# Shaping a nanobody interface against a Clp protease subunit

The target, from a probable ATP-binding subunit of the ATP-dependent Clp protease of Rhodococcus: MFDKFSDQARHVVVLASDAARTHHHNHLGTEHLLTGIHAAGGPTAATLTNWGITSPHLDSALDEIPAYPNTDTECAGPPFTPTLTKTLVQSLREASLLGHHTIRTEHLLLALLADTTCTGTRILTHLTALSPHQMRDHLRHQLTEHPQPHE

The starting nanobody: EVQLVESGGGVVQPGRSLRLSCAASGFHILLYYMHWVRQAPGKGLEWIGNIAYGGGINYNPSLKSLVTISRDDSTNTLYLQMNSLRAEDTAIYYCARNDDDEGTTEPSDDWSWGKGTLVTVSS

The predicted pose of the binder on its target:
Amino acid sequence: MFDKFSDQARHVVVLASDAARTHHHNHLGTEHLLTGIHAAGGPTAATLTNWGITSPHLDSALDEIPAYPNTDTECAGPPFTPTLTKTLVQSLREASLLGHHTIRTEHLLLALLADTTCTGTRILTHLTALSPHQMRDHLRHQLTEHPQPHE
Amino acid sequence: EVQLVESGGGVVQPGRSLRLSCAASGFHILLYYMHWVRQAPGKGLEWIGNIAYGGGINYNPSLKSLVTISRDDSTNTLYLQMNSLRAEDTAIYYCARNDDDEGTTEPSDDWSWGKGTLVTVSS
Repeated sequence: MFDKFSDQARHVVVLASDAARTHHHNHLGTEHLLTGIHAAGGPTAATLTNWGITSPHLDSALDEIPAYPNTDTECAGPPFTPTLTKTLVQSLREASLLGHHTIRTEHLLLALLADTTCTGTRILTHLTALSPHQMRDHLRHQLTEHPQPHE
Repeated sequence: EVQLVESGGGVVQPGRSLRLSCAASGFHILLYYMHWVRQAPGKGLEWIGNIAYGGGINYNPSLKSLVTISRDDSTNTLYLQMNSLRAEDTAIYYCARNDDDEGTTEPSDDWSWGKGTLVTVSS
């Protein structure tokens, strides 16, 4: 799966993991993926910033999620939620539907927004007052103006 | 560049426990299937287990009660805990990375391999 991701898309997932760890969350979810997309920079982060999303807003949203500072003896880091796994798989579909072979950060955000009930989408709709449909239309338009050939 | 460096091997008495480490660089271990594999003297490769990028852990059924795999994503390090060691556990222990989304249990030349760490179980 991640071998098809761009370097920046991989970095998003690493930043998401860092956000979960620093907030002492016992899971890695779409809320952390959203934080990672914004933190990674680039065109998708700029799009979020243009919609009015700031680092303090995202940090405050994560602070409202229950924390477990005494991390248990879990054999791995915080596990992916089923919803995050579905979002990552959906990003492959979003890229494929656009004829793209590399998963970019825009495909991650498209995939997140395809689930109107996940925590990441609820944060976005709360902070921006935009619908998931409006946000997805914006992203699809950006991606169709900038095709990405695969090597 | 992808590098895997195993450590923690050595001579250990039967019945004791040992923890092996694998320090990874050039990639982040949370994004890949990471494996432990061993090779006893004069024997083929024996798959011990893996840890998936979603946190799932799989073991060779014959070793499941004897080993525990874990990772620390903040230090990019994979671990193998081995308990109640016996002479037959004497082997070179390798960590390996594959890109496979399916979590294969068959060691492959196509994986990225460490150089191994020798564990000798002896009185």

Residues are numbered sequentially along each chain, without an antibody numbering scheme. Nothing here is measured in a laboratory: structures and outcomes alike are computed predictions.

The site has three parts. Target Met1, Phe2 and Asp3 meet the binder's CDR loops. A helix bearing target Arg10, Val13 and Val14 lies against CDR1, and a loop containing target Cys75 and Ala76 runs beside CDR2 and the framework.

Each step mutates the best design so far, called the working design, and is judged against it.

## CDR3 and CDR2 at the target's N-terminus and loop

Step 1 changes binder aspartate 101 to methionine. This CDR3 aspartate rests against target Met1 and hydrogen-bonds to its backbone, close to the like charge of target Asp3. In the variant, the predicted hold on the target is far weaker, so the starting design stays. No reliable bound arrangement emerges. The polar contact or the negative charge may be worth more than any relief from repulsion.

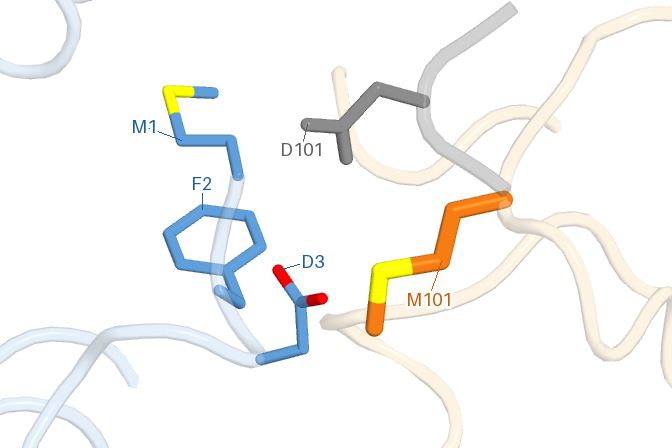
Binder aspartate 101 (gray) to methionine (orange), with target Met1, Phe2 and Asp3 in blue. These views use one predicted model apiece and draw its polar contacts as dashes; some don't hold up in repeat predictions, and the text doesn't count them.

Step 2 changes binder isoleucine 51 to phenylalanine and aspartate 99 to isoleucine. Ile51, in CDR2, lies against target Ala76, while Asp99, in CDR3, has no lasting contact. The pair is predicted to strengthen binding and enters the working design. Phe51 only grazes target Cys75, but Ile99 now meets target Asp3, and binder Tyr53 reaches target Phe80. Removing a negative charge near Asp3 plausibly helps, although neither mutation is tested alone.

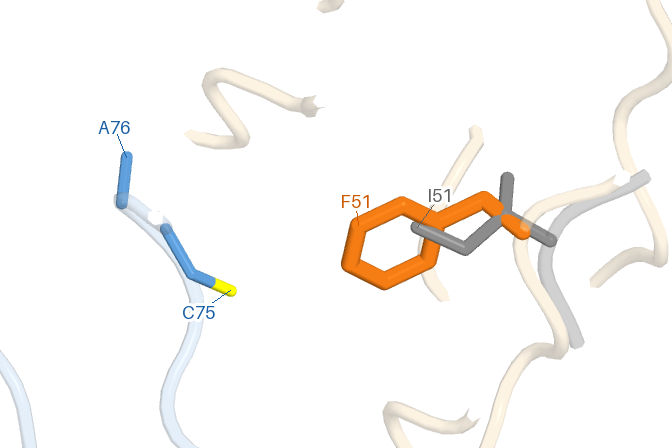
Binder isoleucine 51 to phenylalanine, with target Cys75 and Ala76.

Step 3 changes binder glycine 54 to arginine and aspartate 101 to serine. Gly54, in CDR2, shares a backbone hydrogen bond with target Phe80, and Asp101 by now only brushes target Met1. The mutations severely compromise predicted affinity and are discarded. The binder can no longer be placed with confidence. Arginine may crowd the closely approaching backbones, but losing Asp101 could also account for the result.

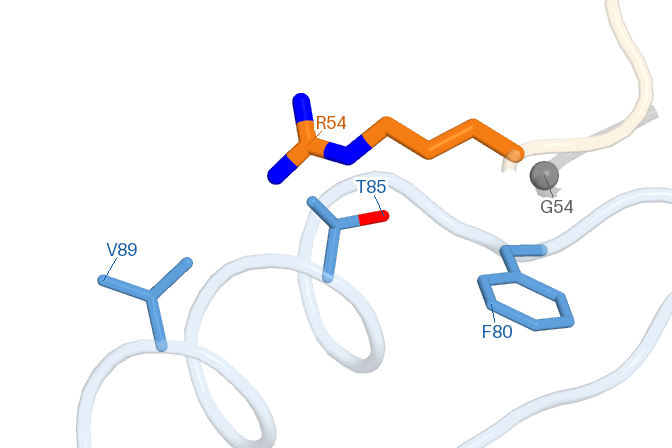
Binder glycine 54 to arginine, overlaid on the earlier design's pose, with target Phe80, Thr85 and Val89.

## CDR1 on the helix, and positions off the contact surface

Step 4 changes binder leucine 31 to isoleucine, again with aspartate 101 to serine. Leu31 nestles among target Phe2, Arg10 and Val13, and Asp101 lightly touches target Met1. The variant is predicted to fall far short of the working design and is set aside. It has no dependable pose. Isoleucine branches nearer the backbone and may fit poorly, but the serine shared with step 3 is an equally good suspect.

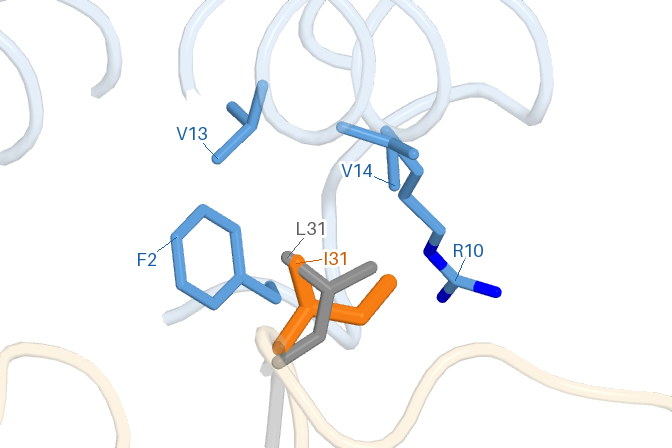
Binder leucine 31 to isoleucine, with target Phe2, Arg10, Val13 and Val14.

Step 5 changes binder asparagine 58 to lysine in CDR2 and asparagine 98 to serine in CDR3. Neither asparagine touches the target consistently. Modelled binding rises, and both mutations are carried forward. The new residues make no steady contact either, and binder Tyr53 loses its contact with target Phe80. The contacts do not explain this gain.

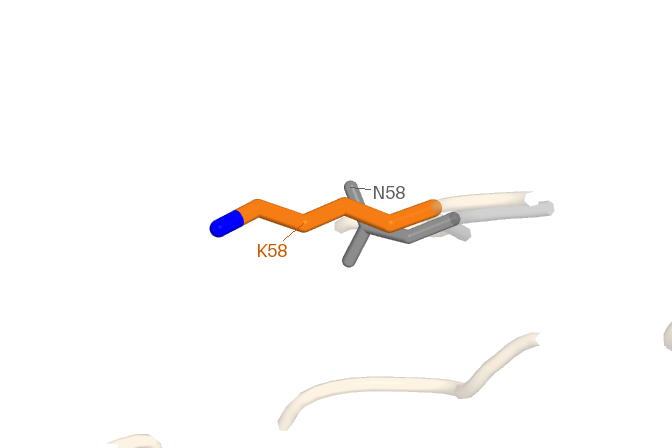
Binder asparagine 58 to lysine, with no target residue near enough to draw.

Step 6 changes binder histidine 28 to methionine and leucine 30 to tryptophan. Both original CDR1 residues lean on target Val14. One would expect this variant to bind far more weakly, and it is dropped. No convincing complex is predicted. Tryptophan may be too bulky for the helix face, or the histidine may be needed; the pair cannot tell us which.

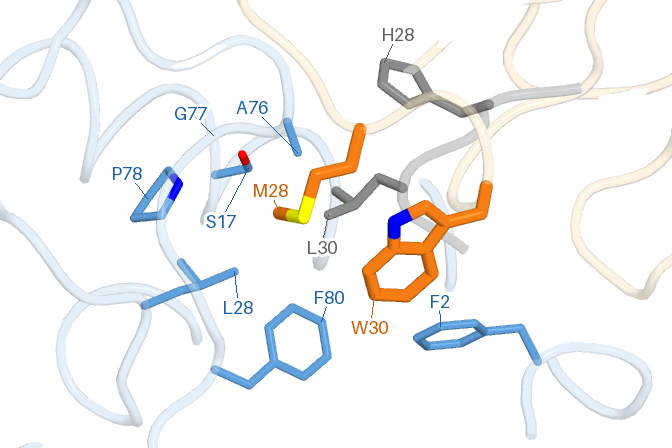
Binder leucine 30 to tryptophan and histidine 28 to methionine, with target residues including Phe2, Ser17 and Phe80.

## Around target Phe2 and Phe80

Step 7 changes binder tyrosine 53 to isoleucine. The CDR2 tyrosine sits against target Met1 and Phe2. The predicted hold on the target is about the same, and the working design keeps tyrosine. Ile53 retains the contact with target Phe2 and trades Met1 for Phe80, suggesting that hydrophobic packing here does not require an aromatic ring.

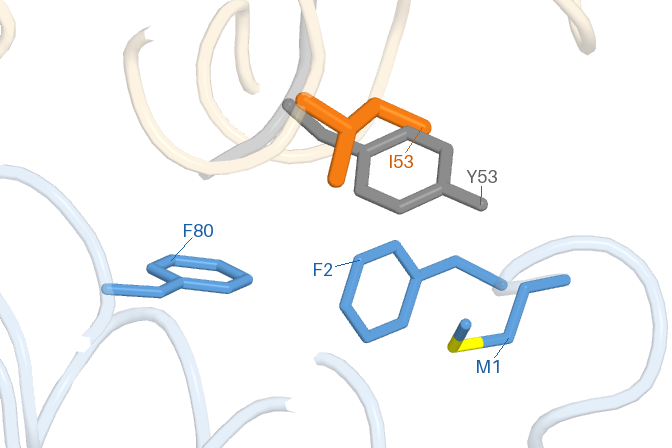
Binder tyrosine 53 to isoleucine, with target Met1, Phe2 and Phe80.

Step 8 changes binder glycine 54 to methionine and isoleucine 99 to lysine. Gly54 bonds to the backbone of target Phe80, and Ile99 rests on target Asp3. The pair is expected to weaken binding greatly and is not kept. Met54 loses the hydrogen bond and only skims target Pro79 and Phe80, although binder Tyr53 regains Phe80. Lys99 hardly reaches Asp3 despite its opposite charge. A side chain at 54 probably holds the backbones apart, though the lysine may share the blame.

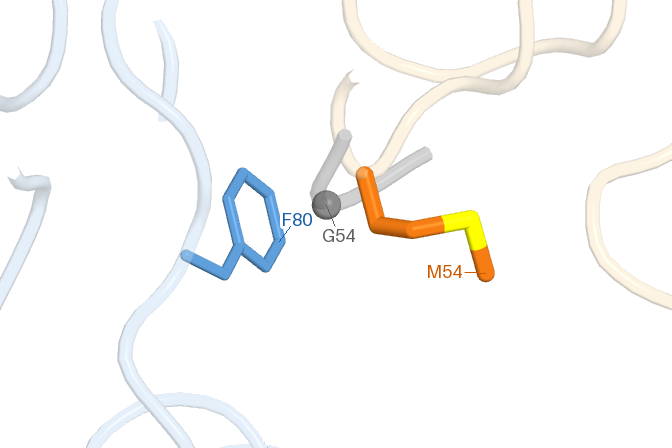
Binder glycine 54 to methionine, with target Phe80.

Step 9 changes binder glycine 54 to leucine and isoleucine 99 to asparagine, the same partners of target Phe80 and Asp3. Computed affinity suffers badly, and the working design stands. The variant finds no clear seat on the target. All three replacements of Gly54 accompany large losses, which fits a lack of room there, although each comes with a second mutation.

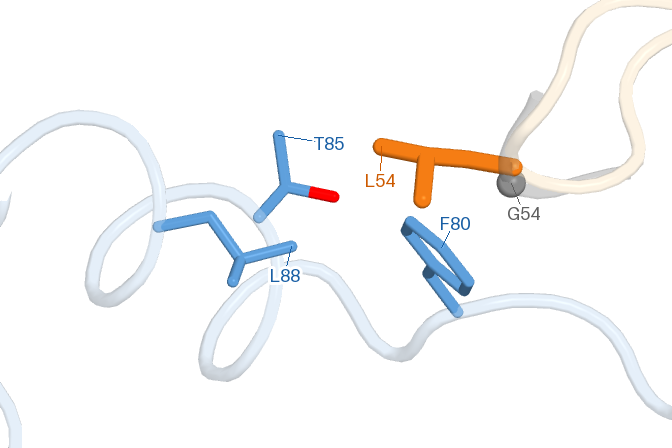
Binder glycine 54 to leucine, overlaid on the earlier design's pose, with target Phe80, Thr85 and Leu88.

## The helix face and its neighbours

Step 10 changes binder leucine 31 to glutamate, at the position touching target Phe2, Arg10 and Val13. In the prediction, the variant greatly underperforms the working design and is rejected. Its placement is uncertain. Although glutamate could in principle pair with Arg10, a charge probably sits poorly against nonpolar Phe2 and Val13.

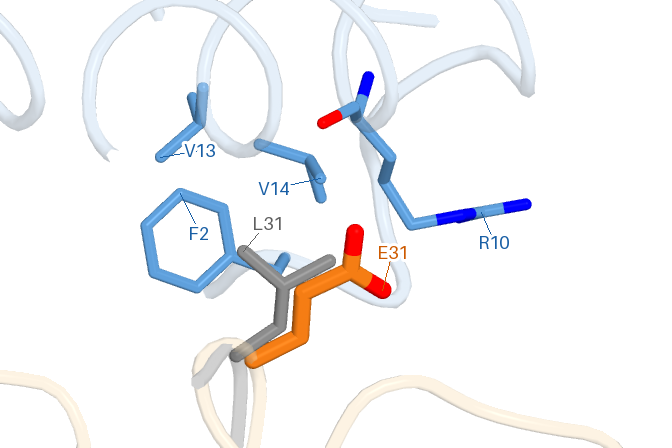
Binder leucine 31 to glutamate, overlaid on the earlier design's pose, with target Phe2, Arg10, Val13 and Val14.

Step 11 changes binder histidine 28 to tyrosine and tyrosine 53 to phenylalanine. His28 contacts target Val14, and Tyr53 contacts target Met1 and Phe2. Predicted binding drops steeply, so neither mutation is retained. No trustworthy pose remains. Since position 53 tolerates isoleucine, suspicion falls more on the loss of His28, though that change is not isolated.

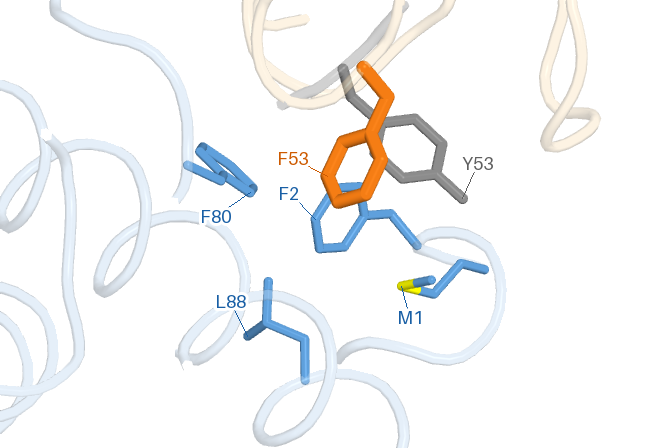
Binder tyrosine 53 to phenylalanine, with target Met1, Phe2, Phe80 and Leu88.

Step 12 changes binder leucine 30 to methionine. The leucine lies against target Val14. One would expect the variant to bind more tightly, and it becomes the working design. Met30 keeps Val14 and adds target Ser17, about a turn along the helix. Its longer, unbranched side chain likely follows the surface farther without the rigid bulk of tryptophan.

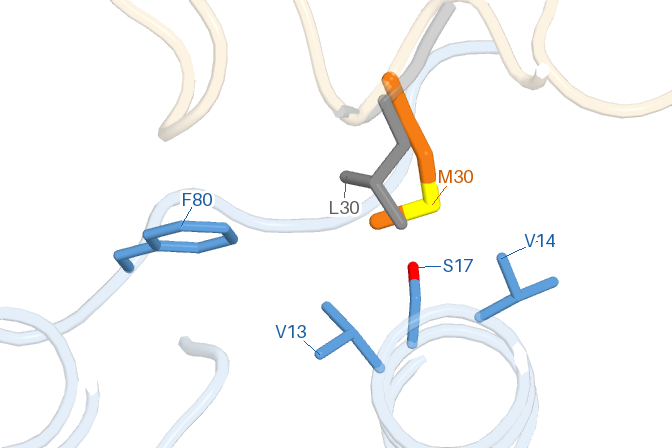
Binder leucine 30 to methionine, with target Val13, Val14, Ser17 and Phe80.

## The edges of CDR2 and CDR3

Step 13 changes binder tyrosine 53 to methionine and glycine 55 to leucine. Tyr53 meets target Met1 and Phe2, while Gly55 just grazes target Pro79. The modelled hold on the target is much weaker, and the variant is discarded. It yields no reliable complex. Given the tolerance seen at 53, leucine at 55 may be straining the binder's loop or crowding the target's, but methionine cannot be cleared.

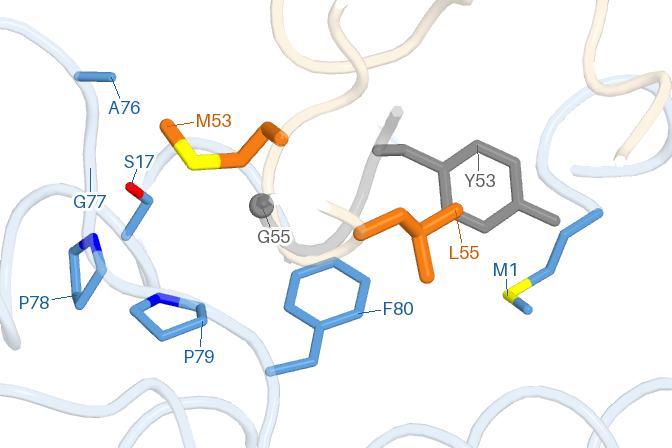
Binder tyrosine 53 to methionine and glycine 55 to leucine, with target residues including Met1, Pro79 and Phe80.

Step 14 changes binder aspartate 100 to arginine. This CDR3 aspartate makes only glancing contact with target Met1. The mutation is predicted to weaken binding sharply, so aspartate stays. The variant has no well-defined pose. As at 101, an acidic residue may suit the positively charged amino terminus of the target chain, which arginine would repel.

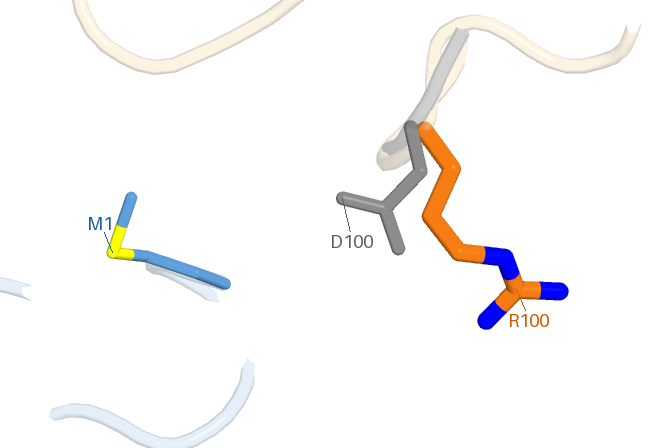
Binder aspartate 100 to arginine, overlaid on the earlier design's pose, with target Met1.

Step 15 changes binder lysine 58 back to asparagine. The lysine has no persistent target contact. The mutation boosts predicted affinity and is kept. Asn58 has no steady contact either, so the interface offers no explanation. The result hints that Ser98 supplies the gain in step 5, although the design has since acquired Met30.

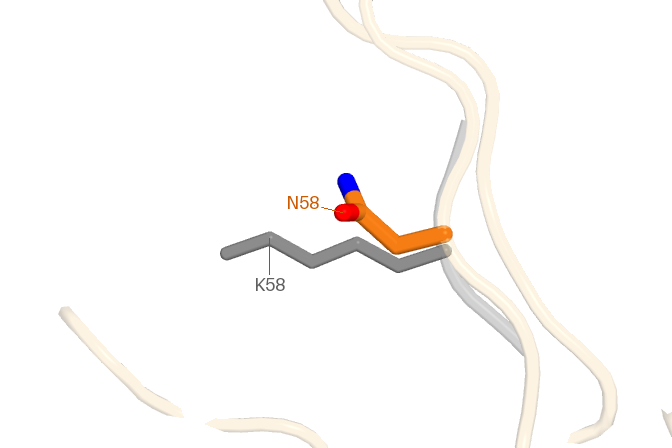
Binder lysine 58 to asparagine, with no target residue near enough to draw.

## The interface as a whole

The best design combines isoleucine 51 to phenylalanine, aspartate 99 to isoleucine, asparagine 98 to serine and leucine 30 to methionine. Its interface is modelled with confidence, and it is predicted to bind far better than the starting nanobody.

Its sequence: EVQLVESGGGVVQPGRSLRLSCAASGFHIMLYYMHWVRQAPGKGLEWIGNFAYGGGINYNPSLKSLVTISRDDSTNTLYLQMNSLRAEDTAIYYCARSIDDEGTTEPSDDWSWGKGTLVTVSS

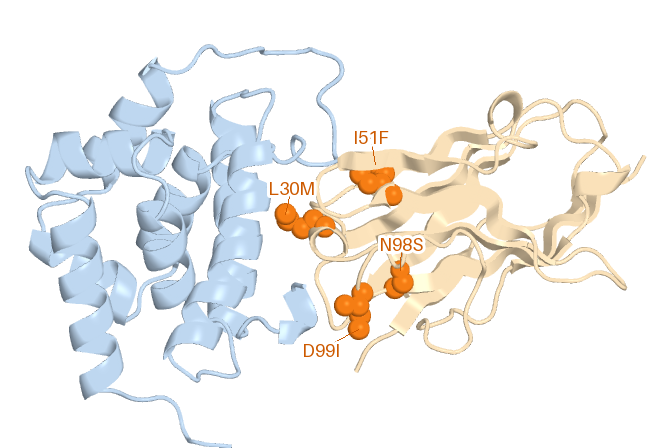
The whole complex, with the target pale blue, the binder pale orange and side chains that differ from the start as orange spheres.

Along the target helix, the predictions favor nonpolar side chains of moderate size: binder Leu31 against target Phe2, Arg10 and Val13, and a flexible Met30 across target Val13, Val14 and Ser17. They also favor keeping binder His28 beside Val14, though it is only ever replaced in paired mutations.

At the target loop, they favor close backbone contact. Binder Gly54 hydrogen-bonds to target Phe80, and framework Arg71 and Asp73, neither tested by mutation, pair with the backbones of target Ala76 and Cys75 respectively.

At the target's N-terminus, they favor tyrosine or isoleucine at binder position 53 and aspartates at 100 and 101. In the best design, binder Ile99 rests on target Asp3 and binder Asp100 bonds to the backbone of target Met1.

The predictions argue most directly against glutamate at binder position 31, arginine at 100 and methionine at 101. Paired mutations also caution against tryptophan at 30 and large side chains at 54 or 55.